Side-chain replacements in a nanobody against a Chitinophaga cupin protein

The target is a cupin domain-containing protein from Chitinophaga: MKGTNVMQIAGNEKVKSCPILKTKRFDATLLIMQQGHQIPPHTSSANAMILILEGRIAFMLNEEVTILETGDVFSFGANEIHALQALETARFILIK

The starting nanobody, numbered sequentially along its chain, is: QVQLVESGGGLVQAGGSLRLSCAASGSFFYIDQMGWYRQAPGKQREVVATSFYGGDIFYADSVKGRFTISRDNDKNTVDLQMNNLKPEDTADYYCRAKARYRSGEETVYWGQGTQVTVSS

Modelled complex:
Amino acid sequence: MKGTNVMQIAGNEKVKSCPILKTKRFDATLLIMQQGHQIPPHTSSANAMILILEGRIAFMLNEEVTILETGDVFSFGANEIHALQALETARFILIK
Amino acid sequence: QVQLVESGGGLVQAGGSLRLSCAASGSFFYIDQMGWYRQAPGKQREVVATSFYGGDIFYADSVKGRFTISRDNDKNTVDLQMNNLKPEDTADYYCRAKARYRSGEETVYWGQGTQVTVSS
Repeated sequence: MKGTNVMQIAGNEKVKSCPILKTKRFDATLLIMQQGHQIPPHTSSANAMILILEGRIAFMLNEEVTILETGDVFSFGANEIHALQALETARFILIK
Repeated sequence: QVQLVESGGGLVQAGGSLRLSCAASGSFFYIDQMGWYRQAPGKQREVVATSFYGGDIFYADSVKGRFTISRDNDKNTVDLQMNNLKPEDTADYYCRAKARYRSGEETVYWGQGTQVTVSS
């Protein structure tokens, strides 16, 4: 199947990670975060981008906290400390 | 310009409580974020909690459930109620505000800090 509707993937876990695509150059992953749950501070081994499909995320990058909403695109570099908190149940695509 | 004045720090035994207060004064259209950061000796400054103008709140994982931030947009104050304090909460606590101007410019301001010491 060439297409996947990521809005139809079920996720009742606190934080669900669903690989969509793995390539030599990048990976794409769907994340579903339930309201009130967090991904704690950490770094990524690669530069990354996220696209918010649904919900609202408080995204901490270094010392800055930004509210991301449906349609927002946000990027961050390798080795930058970041954390996420779902202010509303959210779906987003992570590309790195 | 914006000035931030913190108060409420001090020495408290583990398990105790403290309430920090911060008041903003100066020239701005509104303050988008008002919150608390902390820095322990030899460590990087970290966000503790921040409150957005529209009512959204972010808590660091290490304090969620123990600390409560509250904000008064009319008085431009932000308070941090710290309950069940632990020795690892010992730090200088700084008020931080991101002010928005009618030009669309945003500028970050810091208070001078207030020391919280939690003894065992």

All structures and binding outcomes here are predictions from a computed model of the interface, not measurements.

Round 1 makes the replacement T50I in the binder's CDR2, where Thr50 rests against target Val65. The prediction flags T50I as possibly neutral for affinity. Ile50 touches the same valine and nothing new, so the extra hydrophobic bulk seems to have little to offer. The starting sequence remains the working design.

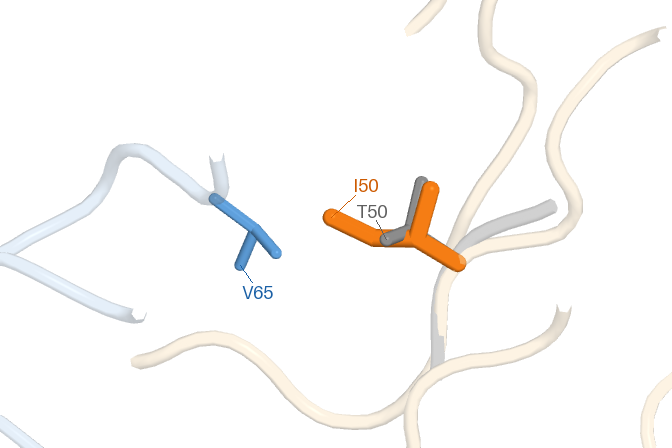
T50I beside target Val65, with the old side chain in gray, the new one in orange and target residues in blue. Here and below, any dashes link polar atoms that lie close in one sampled model; the text follows the consensus of the predictions, so the two can differ.

Round 2 tries D56Y/F58D/R96Y/K98R. Binder Asp56 forms a salt bridge with target Arg56 and touches Leu87, while binder Phe58 covers target Met60, Val65 and Gln85. In CDR3, Arg96 and Lys98 both pair with target Glu64. Built from the working design, this variant is predicted to be much the weaker binder. It has no reliable bound pose. Removing two charge pairs and putting a carboxylate on a largely nonpolar patch could each contribute, and the set is dropped.

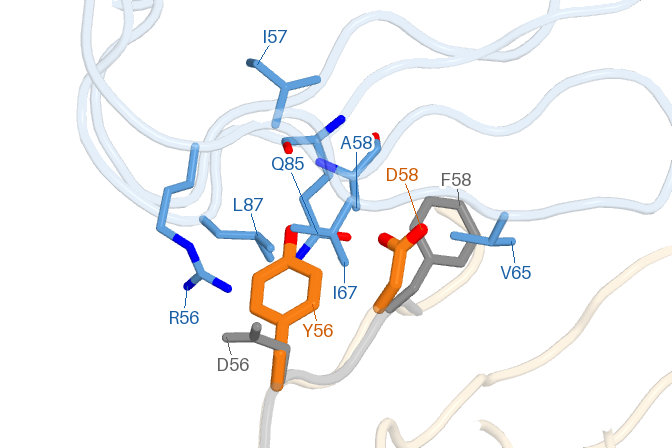
D56Y and F58D laid onto the earlier design's pose, near target Arg56, Val65, Gln85 and Leu87.

Round 3 combines Q33H/F52Y/D56G/V108G. Binder Gln33 hydrogen bonds to the backbone of target Val65, binder Phe52 lies against target Val65 and Ile67, and binder Asp56 pairs with target Arg56. Val108 in CDR3 has no lasting contact. If these replacements were made, binding would be expected to suffer severely. The model cannot place the variant with confidence. Losing the Asp56 charge is a plausible cause, though the other changes may share the blame, and none is kept.

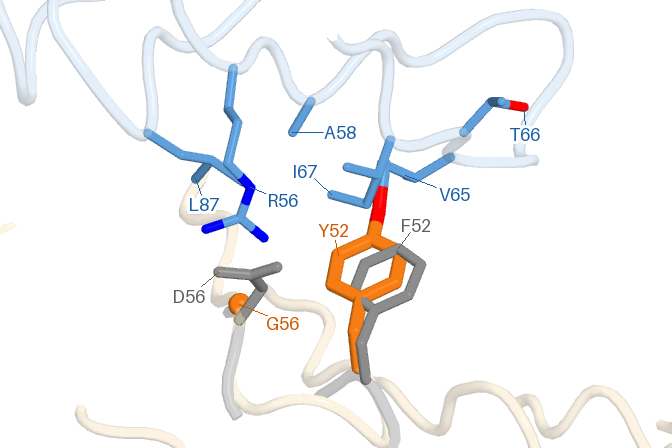
F52Y and D56G with target Arg56, Val65, Ile67 and Leu87.

Round 4 alters CDR2 with F52Y/D56E/F58A/Y59W. The binder's two phenylalanines both touch target Val65, its Asp56 pairs with target Arg56, and its Tyr59 backbone hydrogen bonds to target Gln38. In this model, the set appears to leave the nanobody far worse at binding. No dependable pose emerges. Alanine would leave much of the surface under Phe58 uncovered, which may be part of the reason. The working design stays as it is.

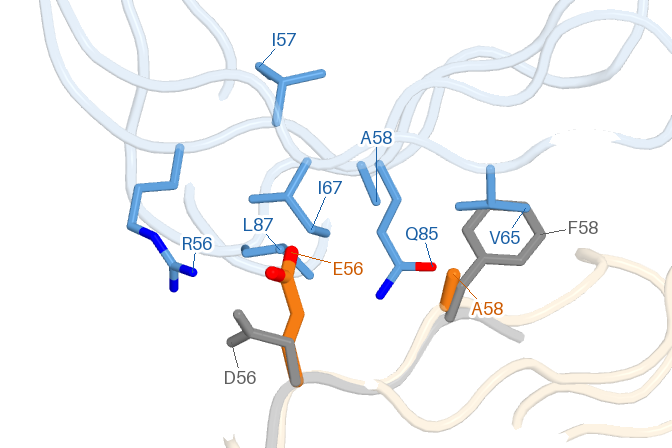
F58A and D56E superimposed on the earlier design's pose, near target Arg56, Ala58, Val65 and Gln85.

Round 5 makes the single replacement R96N, at one of the two CDR3 residues that form salt bridges with target Glu64. The calculation suggests much poorer binding, and it yields no trustworthy complex. Asparagine is short and neutral, so the likely inference is that this position needs arginine's charge or reach, and that binder Lys98 cannot compensate alone. Arg96 stays.

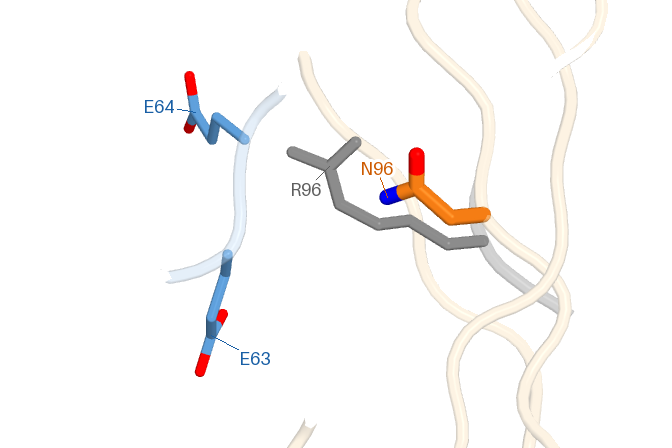
R96N with target Glu63 and Glu64.

Round 6 tries F29S/F58Y/Y59T/T107R. Binder Phe29 and Thr107 have no steady contact with the target. Binder Phe58 covers target Met60, Val65 and Gln85, and the neighboring Tyr59 bonds through its backbone to target Gln38. If this set goes ahead, the working design is predicted to be outperformed.

Tyr58 keeps the old ring's contacts and adds target Ala58. Thr59 only grazes target Gln38 and Gln85, but binder Asp61 gains a hydrogen bond to that same Gln38. Ser29 and Arg107 still make no steady contact. The end of CDR2 may settle more favorably, although no single replacement can take the credit. All four enter the working design.

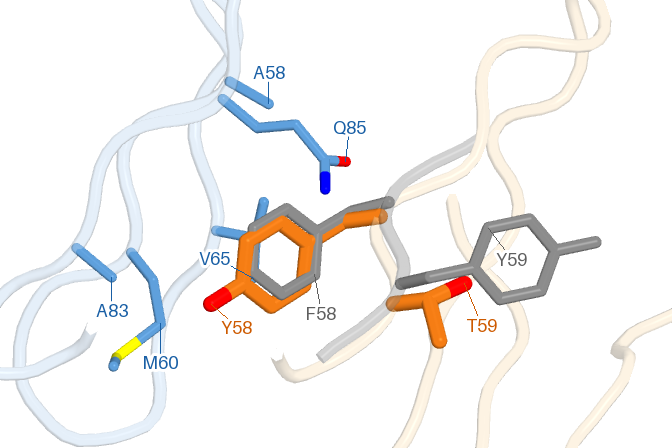
F58Y and Y59T with target Ala58, Met60, Val65, Ala83 and Gln85.

Round 7 applies F52R/T59L/R96L/K98F. Binder Phe52 sits on target Val65 and Ile67, binder Thr59 brushes target Gln38 and Gln85, and binder Arg96 and Lys98 hold target Glu64. The prediction flags a possible large loss of affinity. Without a credible pose, the new contacts are unknown. Both salt bridges to Glu64 are removed and a charge is introduced beside nonpolar side chains, either of which could be costly. The set is discarded.

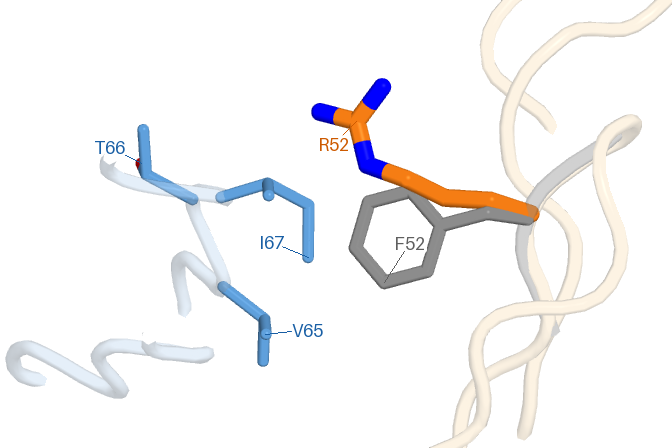
F52R placed on the earlier design's pose, beside target Val65, Thr66 and Ile67.

Round 8 tests D56E alone, where binder Asp56 pairs with target Arg56 and touches Leu87. Compared with the working design, the variant is computed to be the weaker binder. Yet Glu56 keeps the salt bridge and lies against target Arg56, Ile67 and Leu87, so the contacts do not explain the loss. The extra methylene may make the same charge pair more costly to hold in place. Asp56 is retained.

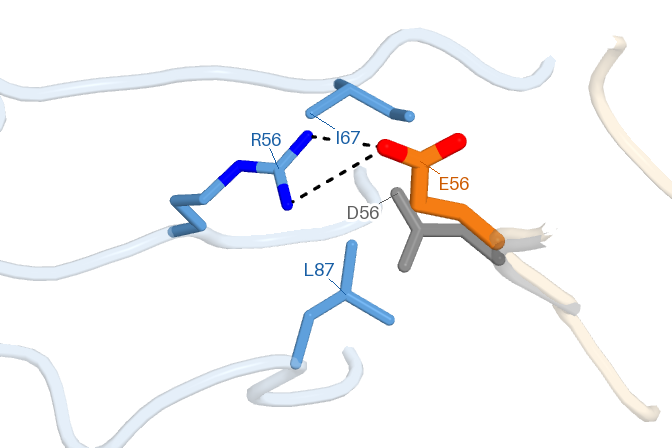
D56E with target Arg56, Ile67 and Leu87.

Round 9 makes Y58R, where the binder's tyrosine spans target Ala58, Met60, Val65 and Gln85. If this replacement were made, binding would probably be badly compromised, according to the model. No convincing bound arrangement is found. A flexible, charged side chain is presumably a poor match for this mostly nonpolar patch, and the nearby target Arg56 may repel it. Tyr58 stays.

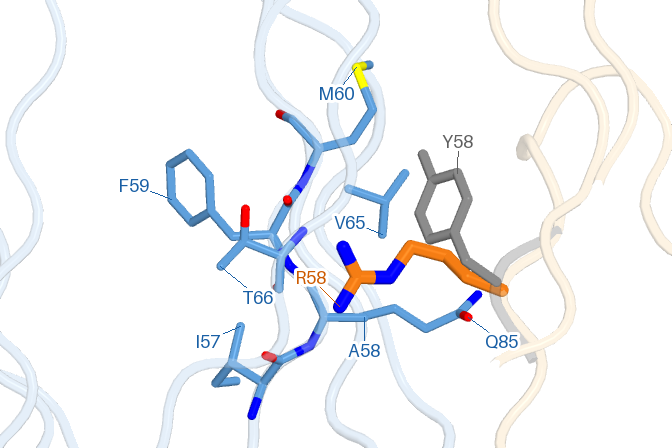
Y58R laid onto the earlier design's pose, near target Ala58, Met60, Val65 and Gln85.

Round 10 tries D56L, again at the binder aspartate that meets target Arg56 and Leu87. In this model, D56L appears to leave the nanobody far worse at binding, with its position on the target uncertain. Leucine branches much as aspartate does but cannot form a salt bridge. Read alongside the milder loss with glutamate, this suggests that charge matters most here and length comes second. The working design keeps Asp56.

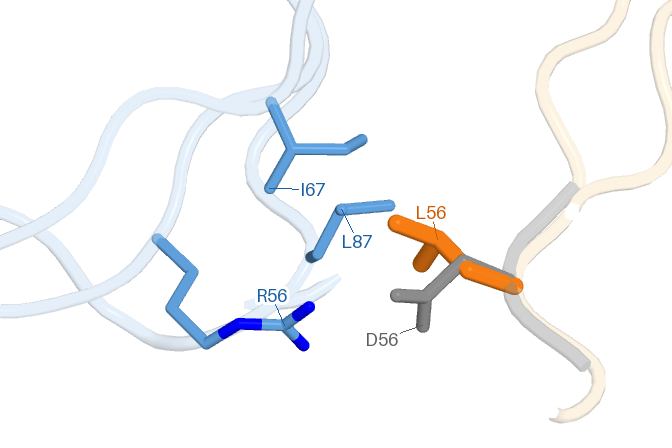
D56L superimposed on the earlier design's pose, with target Arg56, Ile67 and Leu87.

Round 11 makes Y58V, at the binder ring that covers target Ala58, Met60, Val65 and Gln85. The calculation suggests essentially unchanged binding. Val58 keeps the first three contacts and loses Gln85. Elsewhere, binder Asp56 reaches target Ile67, binder Trp110 meets target Glu63, and the hydrogen bond to target Gln38 passes from binder Asp61 to the Thr59 backbone. These adjustments may offset the smaller side chain. The working design is unchanged.

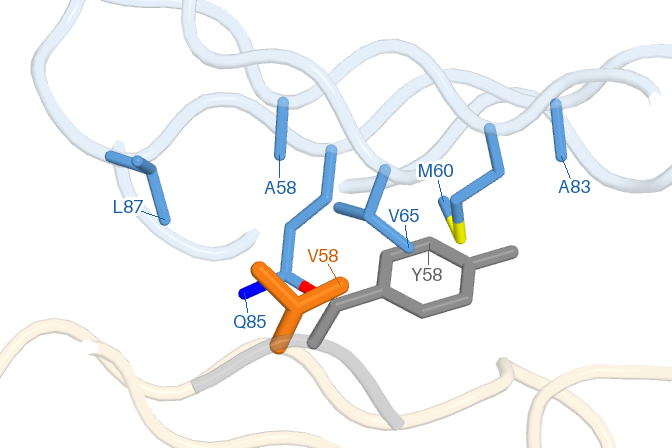
Y58V with target Ala58, Met60, Val65 and Gln85.

Round 12 introduces Y53R in CDR2, where Tyr53 has no persistent target contact. If Y53R goes ahead, the working design is expected to be surpassed as a binder.

Arg53 has no persistent contact either, and the differences lie elsewhere. Binder Val47 leaves target Met60 to rest against target Glu63 and form a backbone hydrogen bond with it, while binder Arg45 loses its salt bridge to that glutamate. Binder Asp56 gains contact with target Ile67. The benefit may come from a small shift in seating or from longer-range electrostatics, but the contacts do not settle the cause. Arg53 joins the working design.

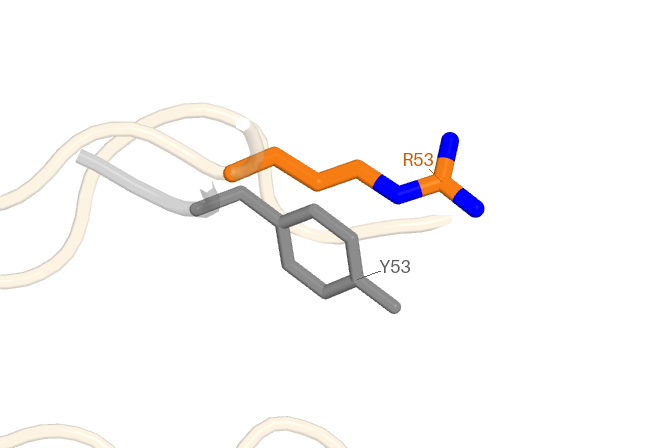
Y53R, with no target residue close enough to be drawn.

Round 13 makes A99V in CDR3, where Ala99 makes no regular contact with the target. The prediction flags this as possibly having no effect on affinity. Val99 also stays out of the interface, so its added methyl groups probably have no target surface to cover. Ala99 is kept.

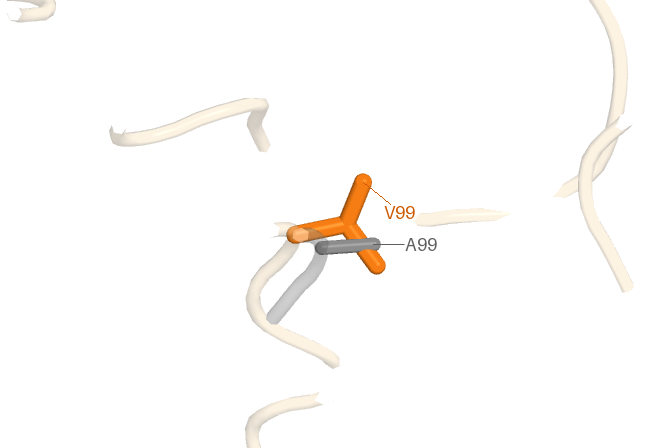
A99V, with no target residue near enough to appear.

Round 14 combines Q33A/Y58W/K98R/E105R. Binder Gln33 bonds to the target Val65 backbone, binder Tyr58 covers the patch around target Met60, and binder Lys98 pairs with target Glu64. Glu105 in CDR3 has no steady partner on the target. Built from the working design, the variant is predicted to be the weaker binder.

Trp58 spreads further, onto target Ala83 and Leu84, Arg98 keeps the salt bridge, and Arg105 remains unengaged. However, Ala33 loses the hydrogen bond, binder Thr50 leaves target Val65, and binder Lys64 loses a hydrogen bond to target Gln38. These losses may outweigh the larger ring's coverage, though the replacements cannot be judged separately. None is carried forward.

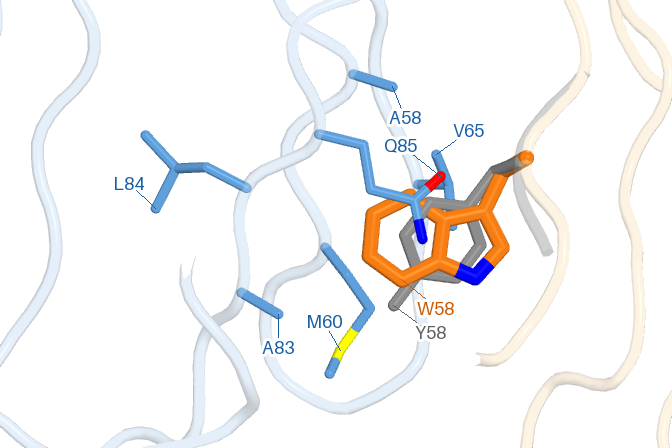
Y58W with target Ala58, Met60, Val65, Ala83, Leu84 and Gln85.

Round 15 tries Y58F, restoring the binder's original residue where tyrosine touches target Ala58, Met60, Val65 and Gln85. If Y58F were made, modeled binding would probably be about the same. Phe58 touches the same residues, so the hydroxyl seems dispensable in this background. That is also a reason not to credit the round 6 gain to F58Y alone. The working design retains Tyr58.

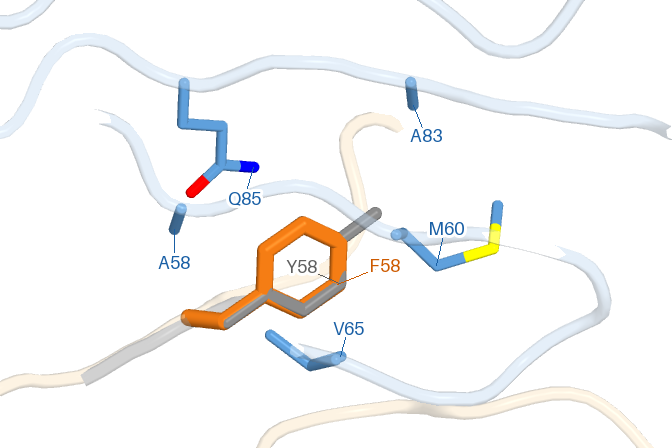
Y58F with target Ala58, Met60, Val65, Ala83 and Gln85.

Round 16 applies Y58V to the same tyrosine on the same patch, now with Arg53 in the binder. In this model, it appears to leave the nanobody worse at binding. Val58 again loses target Gln85. Binder Val47 gives up its contacts with target Glu63 and returns to Met60, binder Arg45 and Trp110 engage that glutamate, and binder Lys64 loses its bond to target Gln38. Valine seems to undo much of the seating that came with Arg53, which could explain why a replacement that is neutral in round 11 carries a cost here. Tyr58 stays.

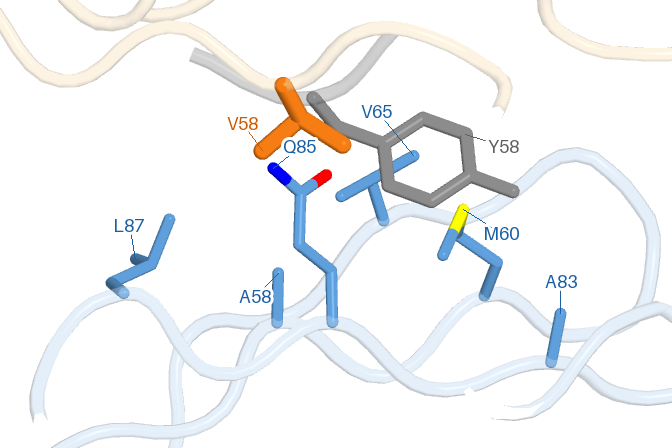
Y58V near target Ala58, Met60, Val65, Gln85 and Leu87.

Round 17 makes I57V in CDR2, where Ile57 only skims target Leu87. The calculation suggests little or no change in binding. Val57 has faint contact with target Gln85 and Leu87, so the missing carbon probably contributes little to the interface. The replacement is not adopted.

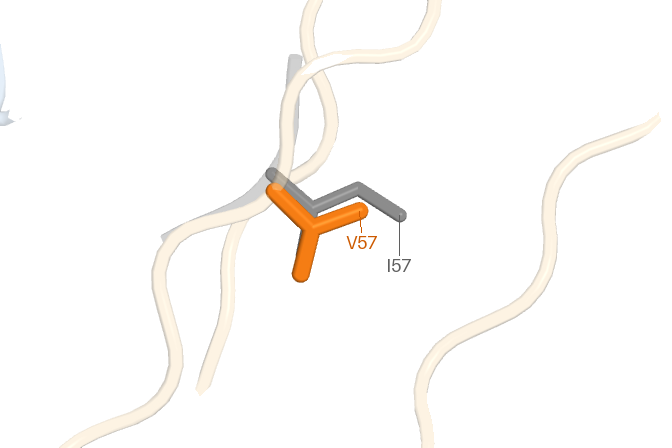
I57V, with no target residue close enough to be shown.

The best design overall comes from round 12 and carries F29S/Y53R/F58Y/Y59T/T107R. It is predicted to bind far better than the starting nanobody, with moderate confidence in the modeled interface.

Its sequence is: QVQLVESGGGLVQAGGSLRLSCAASGSFSYIDQMGWYRQAPGKQREVVATSFRGGDIYTADSVKGRFTISRDNDKNTVDLQMNNLKPEDTADYYCRAKARYRSGEERVYWGQGTQVTVSS

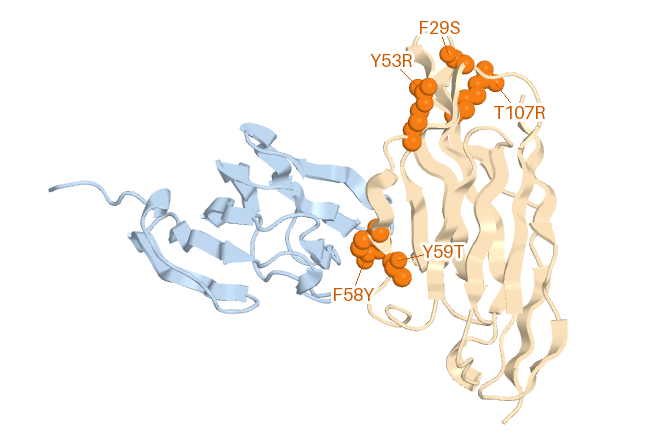
The whole final complex, with the target in pale blue, the binder in pale orange and the side chains that differ from the start as orange spheres.

Against this target, the predictions favor a nonpolar center flanked by matched charges. Binder Val47, Thr50, Phe52 and Tyr58 gather around target Val65, with Phe52 extending to target Ile67 and Tyr58 to target Ala58, Met60 and Gln85. Binder position 58 does best with tyrosine or phenylalanine, tolerates valine in only one of the two backgrounds tried, and fares very poorly with arginine. On the flanks, the models favor a short acidic residue at binder position 56 for target Arg56, and long basic residues at 96 and 98 for target Glu64, although only Arg96 of that pair is tested alone.

Hydrogen bonds complete the modeled interface: binder Gln33 and Tyr37 reach the target backbone at Val65 and Glu63, and binder Val47, Thr59 and Lys64 engage target Glu63, Gln85 and Gln38, respectively. The predictions also favor Arg53 in the binder, despite its lack of steady contact. They argue against neutralizing Asp56 or Arg96, lengthening Asp56, or placing charge on the nonpolar patch, and they show no benefit from added bulk at binder positions 50 and 99.